The binder covered a surface of an HTH gntR-type domain-containing protein from Actinomycetes that was built from a helix face and nearby loops. The helix presented acidic and basic side chains beside a small alanine, while a neighbouring loop offered the nonpolar surfaces of prolines and a valine. The design was a 72-residue minibinder with two helices and three strands.

Target sequence: MGRMRAVYVGHVSDTEEPEKPLDPMSARPLYVQLADIVERKIASGELAPDRPIPSENHLADEYGVARLTARRATQELRERGLVVTVRGKGSFVVERPPVQAATEGDEPTEE

Starting design: SSKEEVRRLFRKLFKEFLKKGKSLKELIRDMIEVVKKMPKDFYFAFYFPEKDIIFYVAKKNGKVAIAVRIFQ

At the outset, the binder's strands lay across the target helix from Asp36 to Ser44 and the target loop from Arg96 to Val99. Each step applied one or more swaps to the running best and was compared with it. Nothing was measured in a laboratory: structures were predicted, and every effect was judged from the computed interface.

## Step 1: F14I

The swap F14I left predicted affinity about the same. Phe14, in the binder's first helix, had no lasting contact with the target, and neither did the smaller isoleucine, although the binder settled differently. The starting design remained the running best.

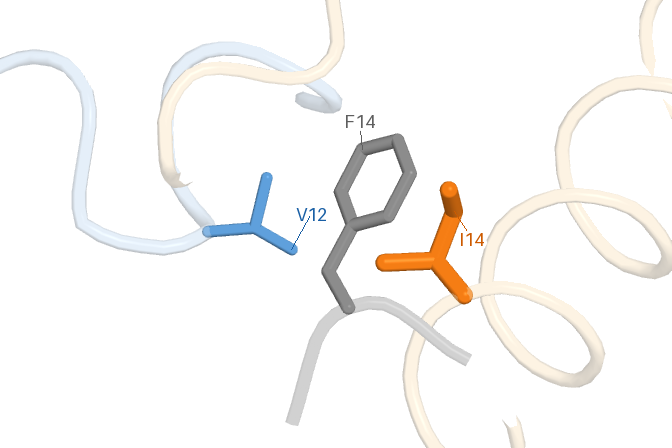
The F14I swap with target Val12, showing the old side chain in gray, the new one in orange and the target in blue. Dashes in these pictures mark polar contacts in a single prediction; the text counts only contacts that most of the models share.

## Step 2: F44L, F46E and I54V

Together, F44L, F46E and I54V ranked about level with the running best and were not kept. On the binder's first strand, positions 44 and 46 only grazed target Pro97 and Ala43, respectively, both before and after. On the second strand, Ile54 had rested against target Glu39 and Ala43, whereas the shorter valine reached only Ala43. The binder moved, and its Ala45 lost contact with target Ala43, so the interface appeared to tolerate some loosening here.

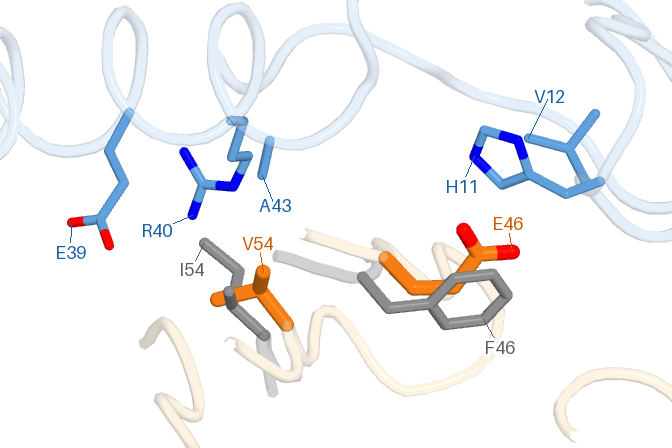
I54V and F46E with target His11, Val12, Glu39, Arg40 and Ala43.

## Step 3: I54E and I66L

The pair I54E and I66L ranked far lower and was discarded. Binder Ile54 had lain against target Glu39 and Ala43, while Ile66, on the third strand, merely brushed target Pro108 and Thr109. The variant could not be placed reliably on the target. Putting a carboxylate beside target Glu39 plausibly replaced nonpolar packing with repulsion, though the two swaps were not tested separately.

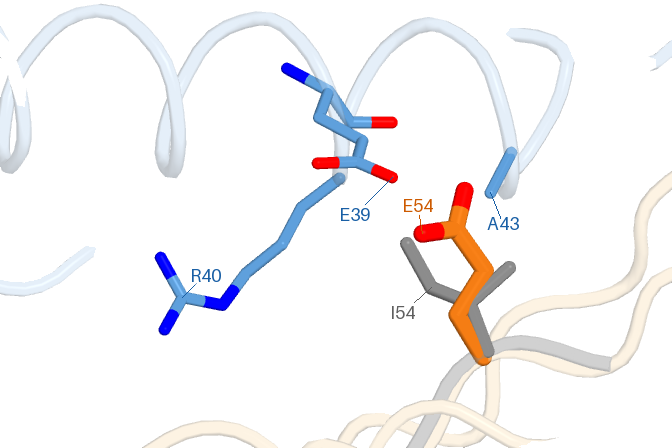
I54E laid onto the earlier design's pose, near target Glu39, Arg40 and Ala43.

## Step 4: K63S, V68Y and Q72F

A variant carrying K63S, V68Y and Q72F underperformed heavily in silico and was dropped. On the binder's third strand, Lys63 had touched target Ala102, and Val68 had skimmed the target's acidic tail. The binder's terminal Gln72 had leaned on target Arg28. No dependable arrangement emerged after the swaps. Two new aromatic rings may have been hard to accommodate, but the contacts did not single out a cause.

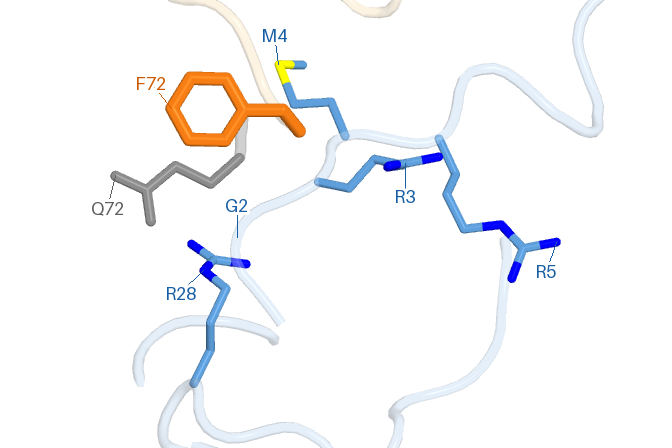
Q72F superposed on the earlier design's pose, with target Arg28 and the stretch from Gly2 to Arg5.

## Step 5: F14W

With F14W, the ranking was essentially unchanged, and the starting design was retained. The binder's placement altered, but tryptophan, like the phenylalanine before it, found no steady partner on the target. Both a smaller and a larger hydrophobic residue had now proved neutral, suggesting that this helix position contributed little to the interface.

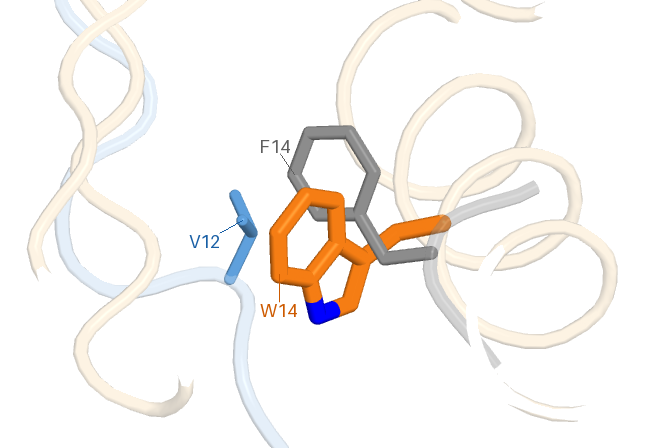
F14W shown with target Val12.

## Step 6: F46Y, E50S and F71V

Combining F46Y, E50S and F71V sharply decreased predicted affinity, and none was carried forward. Binder Phe46 had made only glancing contact with target Ala43, and the loop residue Glu50 had no regular partner. Binder Phe71, by contrast, had spread its ring over target Asp36, Glu39 and Arg40. An aromatic face can cover the carbon stems of such charged residues more fully than valine can. That loss was a likely contributor, although the variant's placement was too uncertain to confirm it.

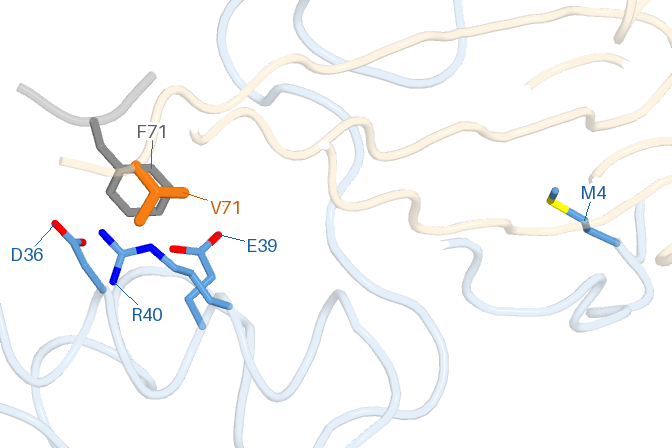
F71V with target Met4, Asp36, Glu39 and Arg40.

## Step 7: R69E

The single swap R69E was expected to give a much weaker binder. From the binder's third strand, Arg69 had formed salt bridges with target Asp36 and Glu39, despite lying near the positive charge of target Arg80. With glutamate there, no convincing complex was predicted. Reversing the charge presumably turned attraction to the acidic pair into repulsion, which any benefit near Arg80 failed to offset. The arginine was kept.

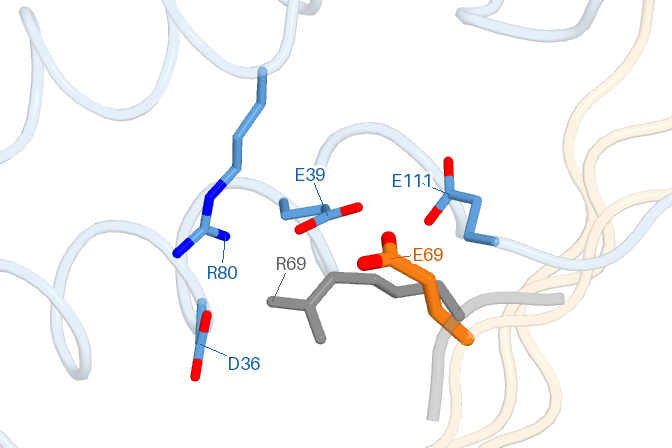
R69E laid onto the earlier design's pose, among target Asp36, Glu39, Arg80 and Glu111.

## Step 8: K60E and A67R

The pair K60E and A67R ranked higher, and this variant became the running best. Lys60, on the binder's second strand, had sat close to the similarly charged target Arg96, whereas the glutamate made no persistent contact. On the third strand, Arg67 lay against target Val99 as the alanine had. Elsewhere, binder Phe10 and Pro49 came to touch target Val12 and Ser13, respectively, and binder Lys15 formed a salt bridge with target Asp14. Relief of charge repulsion was a reasonable explanation, but neither swap could be credited alone.

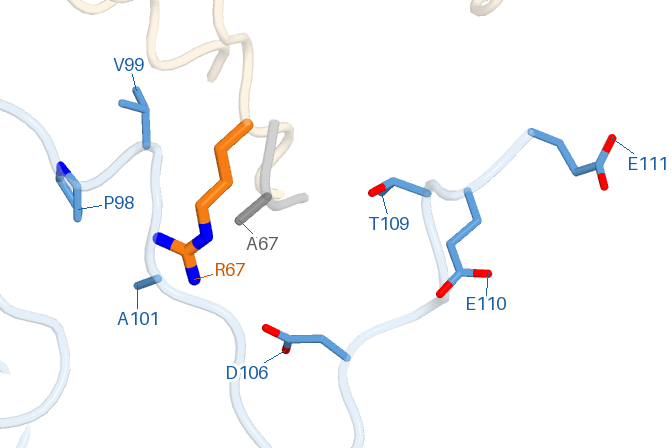
A67R with target Pro98, Val99, Ala101 and residues of the acidic tail.

## Step 9: R11L, Y56I and A58M

Introducing R11L, Y56I and A58M made the design rank far worse, so the running best stood. In that design, Arg11 of the first helix paired with target Asp14. On the second strand, Tyr56 hydrogen-bonded to target Glu39 while nestling against target Leu82, Pro97 and Pro98, and binder Ala58 met target Val99. The variant had no trustworthy binding mode. Leucine could not keep the salt bridge, isoleucine lacked both ring and hydroxyl, and methionine may have crowded the loop, so any of them could have contributed.

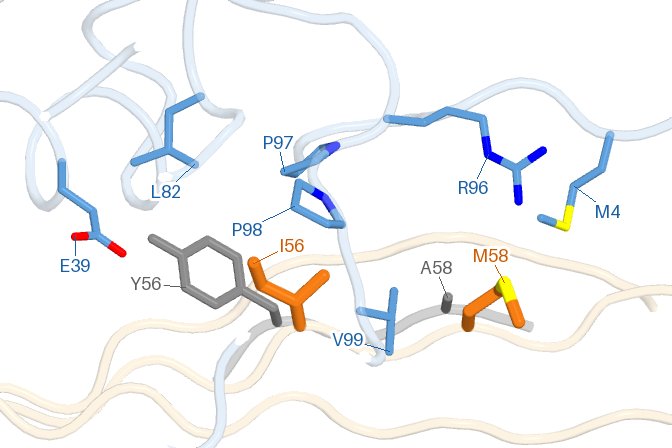
Y56I and A58M with target Glu39, Leu82 and the loop from Arg96 to Val99.

## Step 10: Y43N, A45K and F46Y

Predicted affinity fell steeply with Y43N, A45K and F46Y, all on the binder's first strand, and they were set aside. Binder Tyr43 had rested on target Arg96 and Pro97 and shared a backbone hydrogen bond with target Tyr8. Binder Ala45 had faced target Ala43, and binder Phe46 had touched target Val12. The new contacts could not be assigned with confidence. A long, charged lysine may have fitted poorly where two alanines had met, although the loss of the ring at binder position 43 was another candidate.

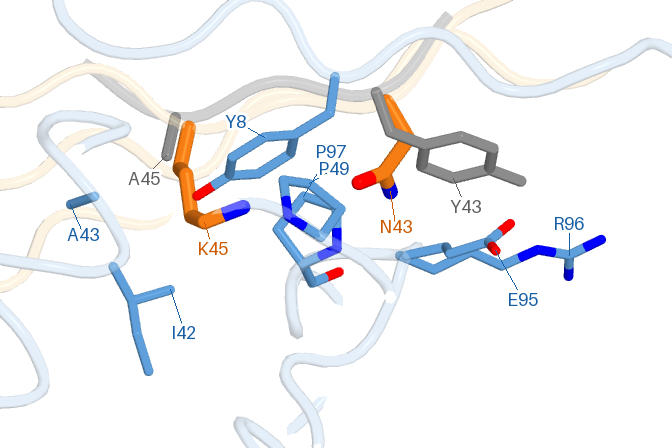
Y43N and A45K superposed on the earlier design's pose, with target Tyr8, Ala43, Arg96 and Pro97.

## Step 11: R11N and Y56F

The design with R11N and Y56F greatly underperformed the running best in silico and was not retained. Its position on the target was unresolved. Phenylalanine preserved the ring that had met target Leu82, Pro97 and Pro98, but lacked the hydroxyl that had bonded to target Glu39. This hinted that the hydroxyl mattered. However, as in step 9, binder Arg11 and its salt bridge to target Asp14 were removed at the same time, so the two losses could not be separated.

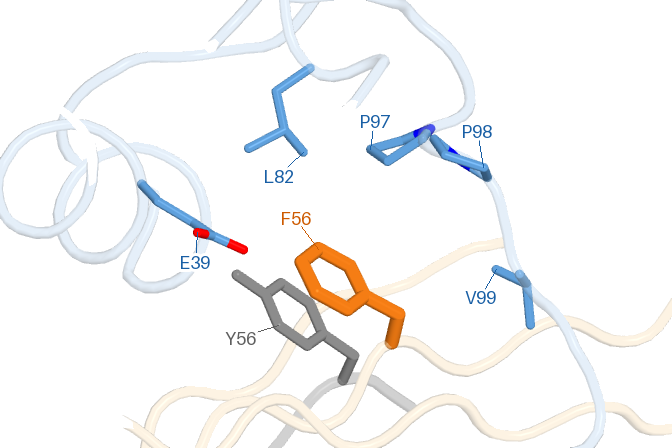
Y56F with target Glu39, Leu82, Pro97, Pro98 and Val99.

## Step 12: A45P

On its own, A45P increased predicted affinity and was carried forward. Proline kept the contact that the binder's alanine had made with target Ala43. The binder repositioned, and its Phe10, Lys15 and Phe44 gave up contacts with target Val12, Asp14 and Tyr8, respectively. The compact, rigid proline may have helped seat the first strand against the target helix, but the contacts alone did not explain the gain. Those particular links to the target's N-terminal region appeared dispensable.

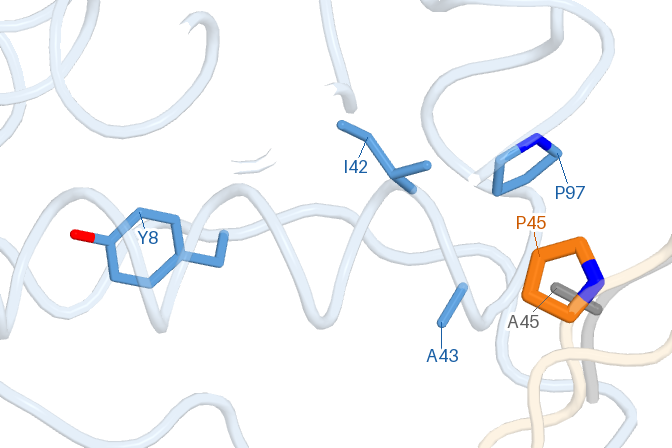
A45P with target Tyr8, Ile42, Ala43 and Pro97.

## Step 13: S2P, E60I and R67S

A far weaker binder was expected from S2P, E60I and R67S, and they were rejected. Binder position 2 had no stable target contact with either residue. In the running best, Glu60 had by now formed a salt bridge with target Arg96, and binder Arg67 donated a hydrogen bond to the backbone of target Pro98. Isoleucine and serine lost these interactions, though serine still touched target Val99.

As the binder moved, its Ala65 left target Val99, its Tyr43 gained packing and a hydrogen bond at target Pro97, and its Asp52 met target Arg40. These additions apparently did not make up for the lost polar links to the loop.

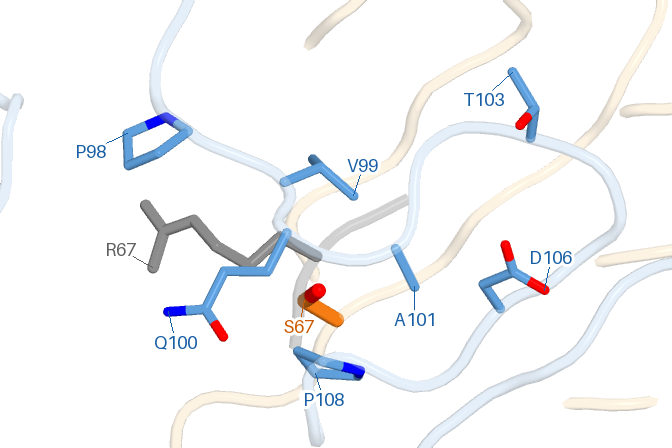
R67S with target Pro98, Val99, Gln100 and Ala101.

## Step 14: A65P

The swap A65P ranked far lower, leaving the running best unchanged. On the binder's third strand, proline still touched target Val99 as alanine had, but the complex rearranged. Binder Tyr43 gained contacts with target Pro97 and Val99, while binder Asp52 lost its salt bridge to target Lys20 and binder Arg67 lost its hydrogen bond to target Pro98. Proline restricts the backbone and lacks an amide hydrogen, so it may have distorted the strand here, even though it had suited binder position 45.

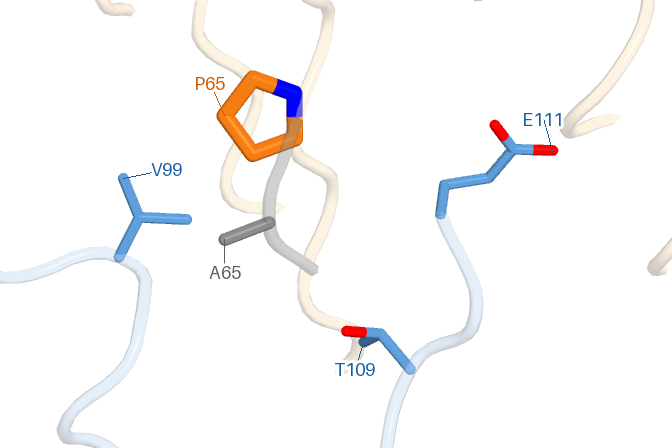
A65P with target Val99, Thr109 and Glu111.

## Step 15: Y43Q, P49K and I70Y

Together, Y43Q, P49K and I70Y outperformed the running best in silico, and all three were kept. Binder Tyr43 had simply leaned on target Arg96; glutamine held that contact and added hydrogen bonds to Arg96 and to the backbone of target Pro97. In a binder loop, Pro49 had touched target Glu17, whereas lysine reached both Glu16 and Glu17 and bonded to the backbone of target Thr15. Binder position 70 remained without a consistent partner.

Binder Pro45 also gained contact with target Pro97, while binder Ala65 parted from target Val99. Glutamine's ability to donate and accept hydrogen bonds, and lysine's charge beside an acidic loop, offered plausible explanations, though no swap was isolated.

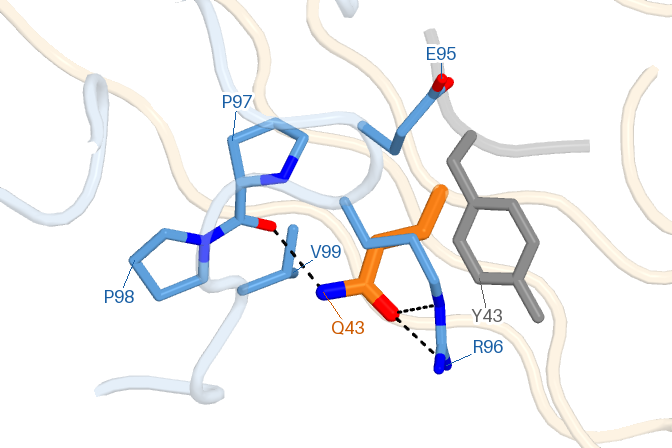
Y43Q with the target loop from Glu95 to Val99.

## Step 16: P45V, E50G and F71N

With P45V, E50G and F71N, predicted affinity decreased greatly, and the variant was dropped. Binder Pro45 had contacted target Ala43 and Pro97, binder Glu50 had no steady partner, and binder Phe71 had covered target Asp36, Glu39 and Arg40. No reliable complex was obtained afterwards. The result echoed step 6 in pointing to the aromatic ring, but Glu50 was replaced both times, and removing the proline may have added to the cost.

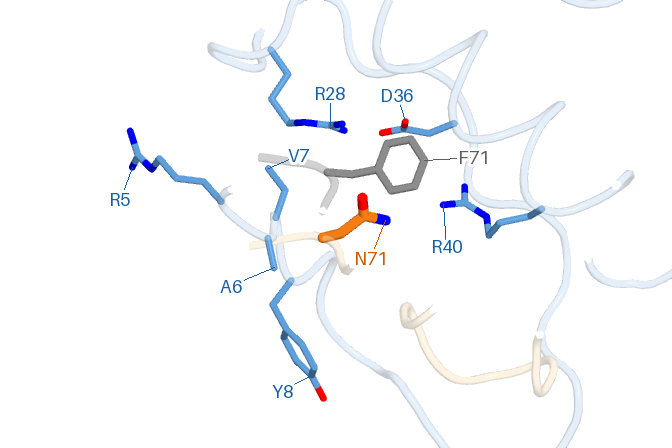
F71N with target Arg28, Asp36, Arg40 and the stretch from Arg5 to Tyr8.

## Step 17: F46V, I54K and A58F

The combination F46V, I54K and A58F ranked much worse and was not adopted. Binder Phe46 had only brushed target Ala43, whereas binder Ile54 had fitted against target Glu39 and Ala43, and binder Ala58 against target Val99. The variant's placement was uncertain. Lysine could in principle pair with Glu39, yet both charges tried at binder position 54 had accompanied large losses, consistent with a need for nonpolar packing. Phenylalanine at position 58, like methionine earlier, may also have been too bulky.

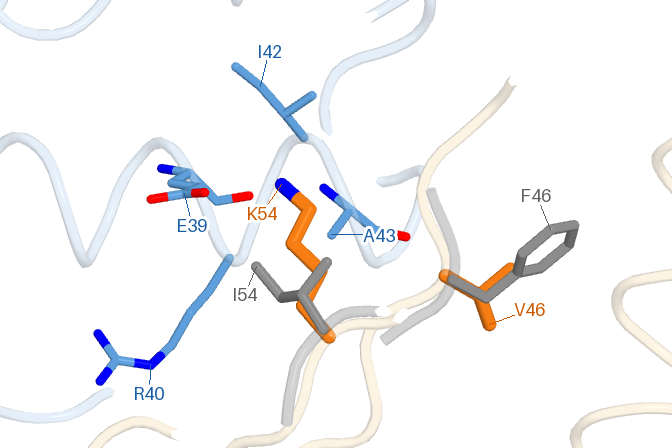
I54K and F46V laid onto the earlier design's pose, with target Glu39, Arg40, Ile42 and Ala43.

## The resulting design

The overall best was the design from step 15, which carried Y43Q, A45P, P49K, K60E, A67R and I70Y. It ranked far higher than the starting design, and its interface was predicted with confidence.

Final sequence: SSKEEVRRLFRKLFKEFLKKGKSLKELIRDMIEVVKKMPKDFQFPFYFKEKDIIFYVAKENGKVAIRVRYFQ

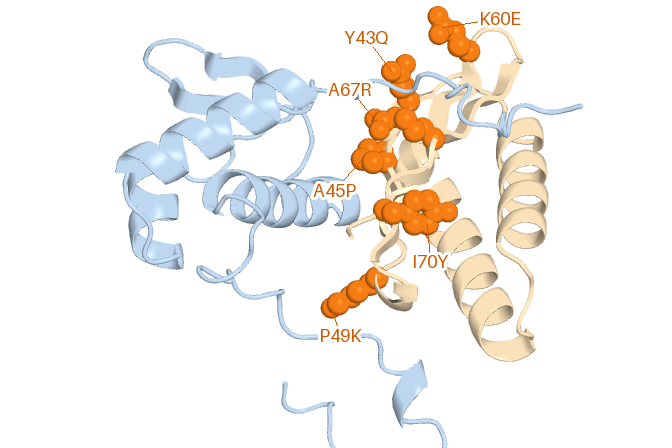
The whole final complex, with the target in pale blue, the binder in pale orange and side chains that differ from the start as orange spheres.

Against the target helix, the predictions favored matched charges around a nonpolar centre. The clearest case was binder Arg69, which paired with target Asp36 and Glu39. Binder Phe71 and Tyr47 laid aromatic rings on the helix, and binder Asp52 bridged to target Lys20 and Arg40, although positions 47 and 52 were never varied. Around target Ala43, the favored binder residues were proline at 45 and a branched hydrophobic residue at 54.

Along the target loops, the predictions favored hydrogen-bonding side chains, on evidence from combined swaps. Binder Tyr56 linked target Glu39 to Leu82 and Pro97, while binder Gln43 and Arg67 engaged the target from Arg96 to Pro98. Binder Lys49 met the target's acidic Glu16 and Glu17, and the binder's small Ala58 left room for target Val99. The better designs also carried glutamate rather than lysine at binder position 60.

The predictions argued most directly against an acidic residue at binder position 69 and proline at 65. With less certainty, because other swaps came with them, they also disfavored a charge at 54, bulk at 58, and the replacement of Tyr56 or Phe71.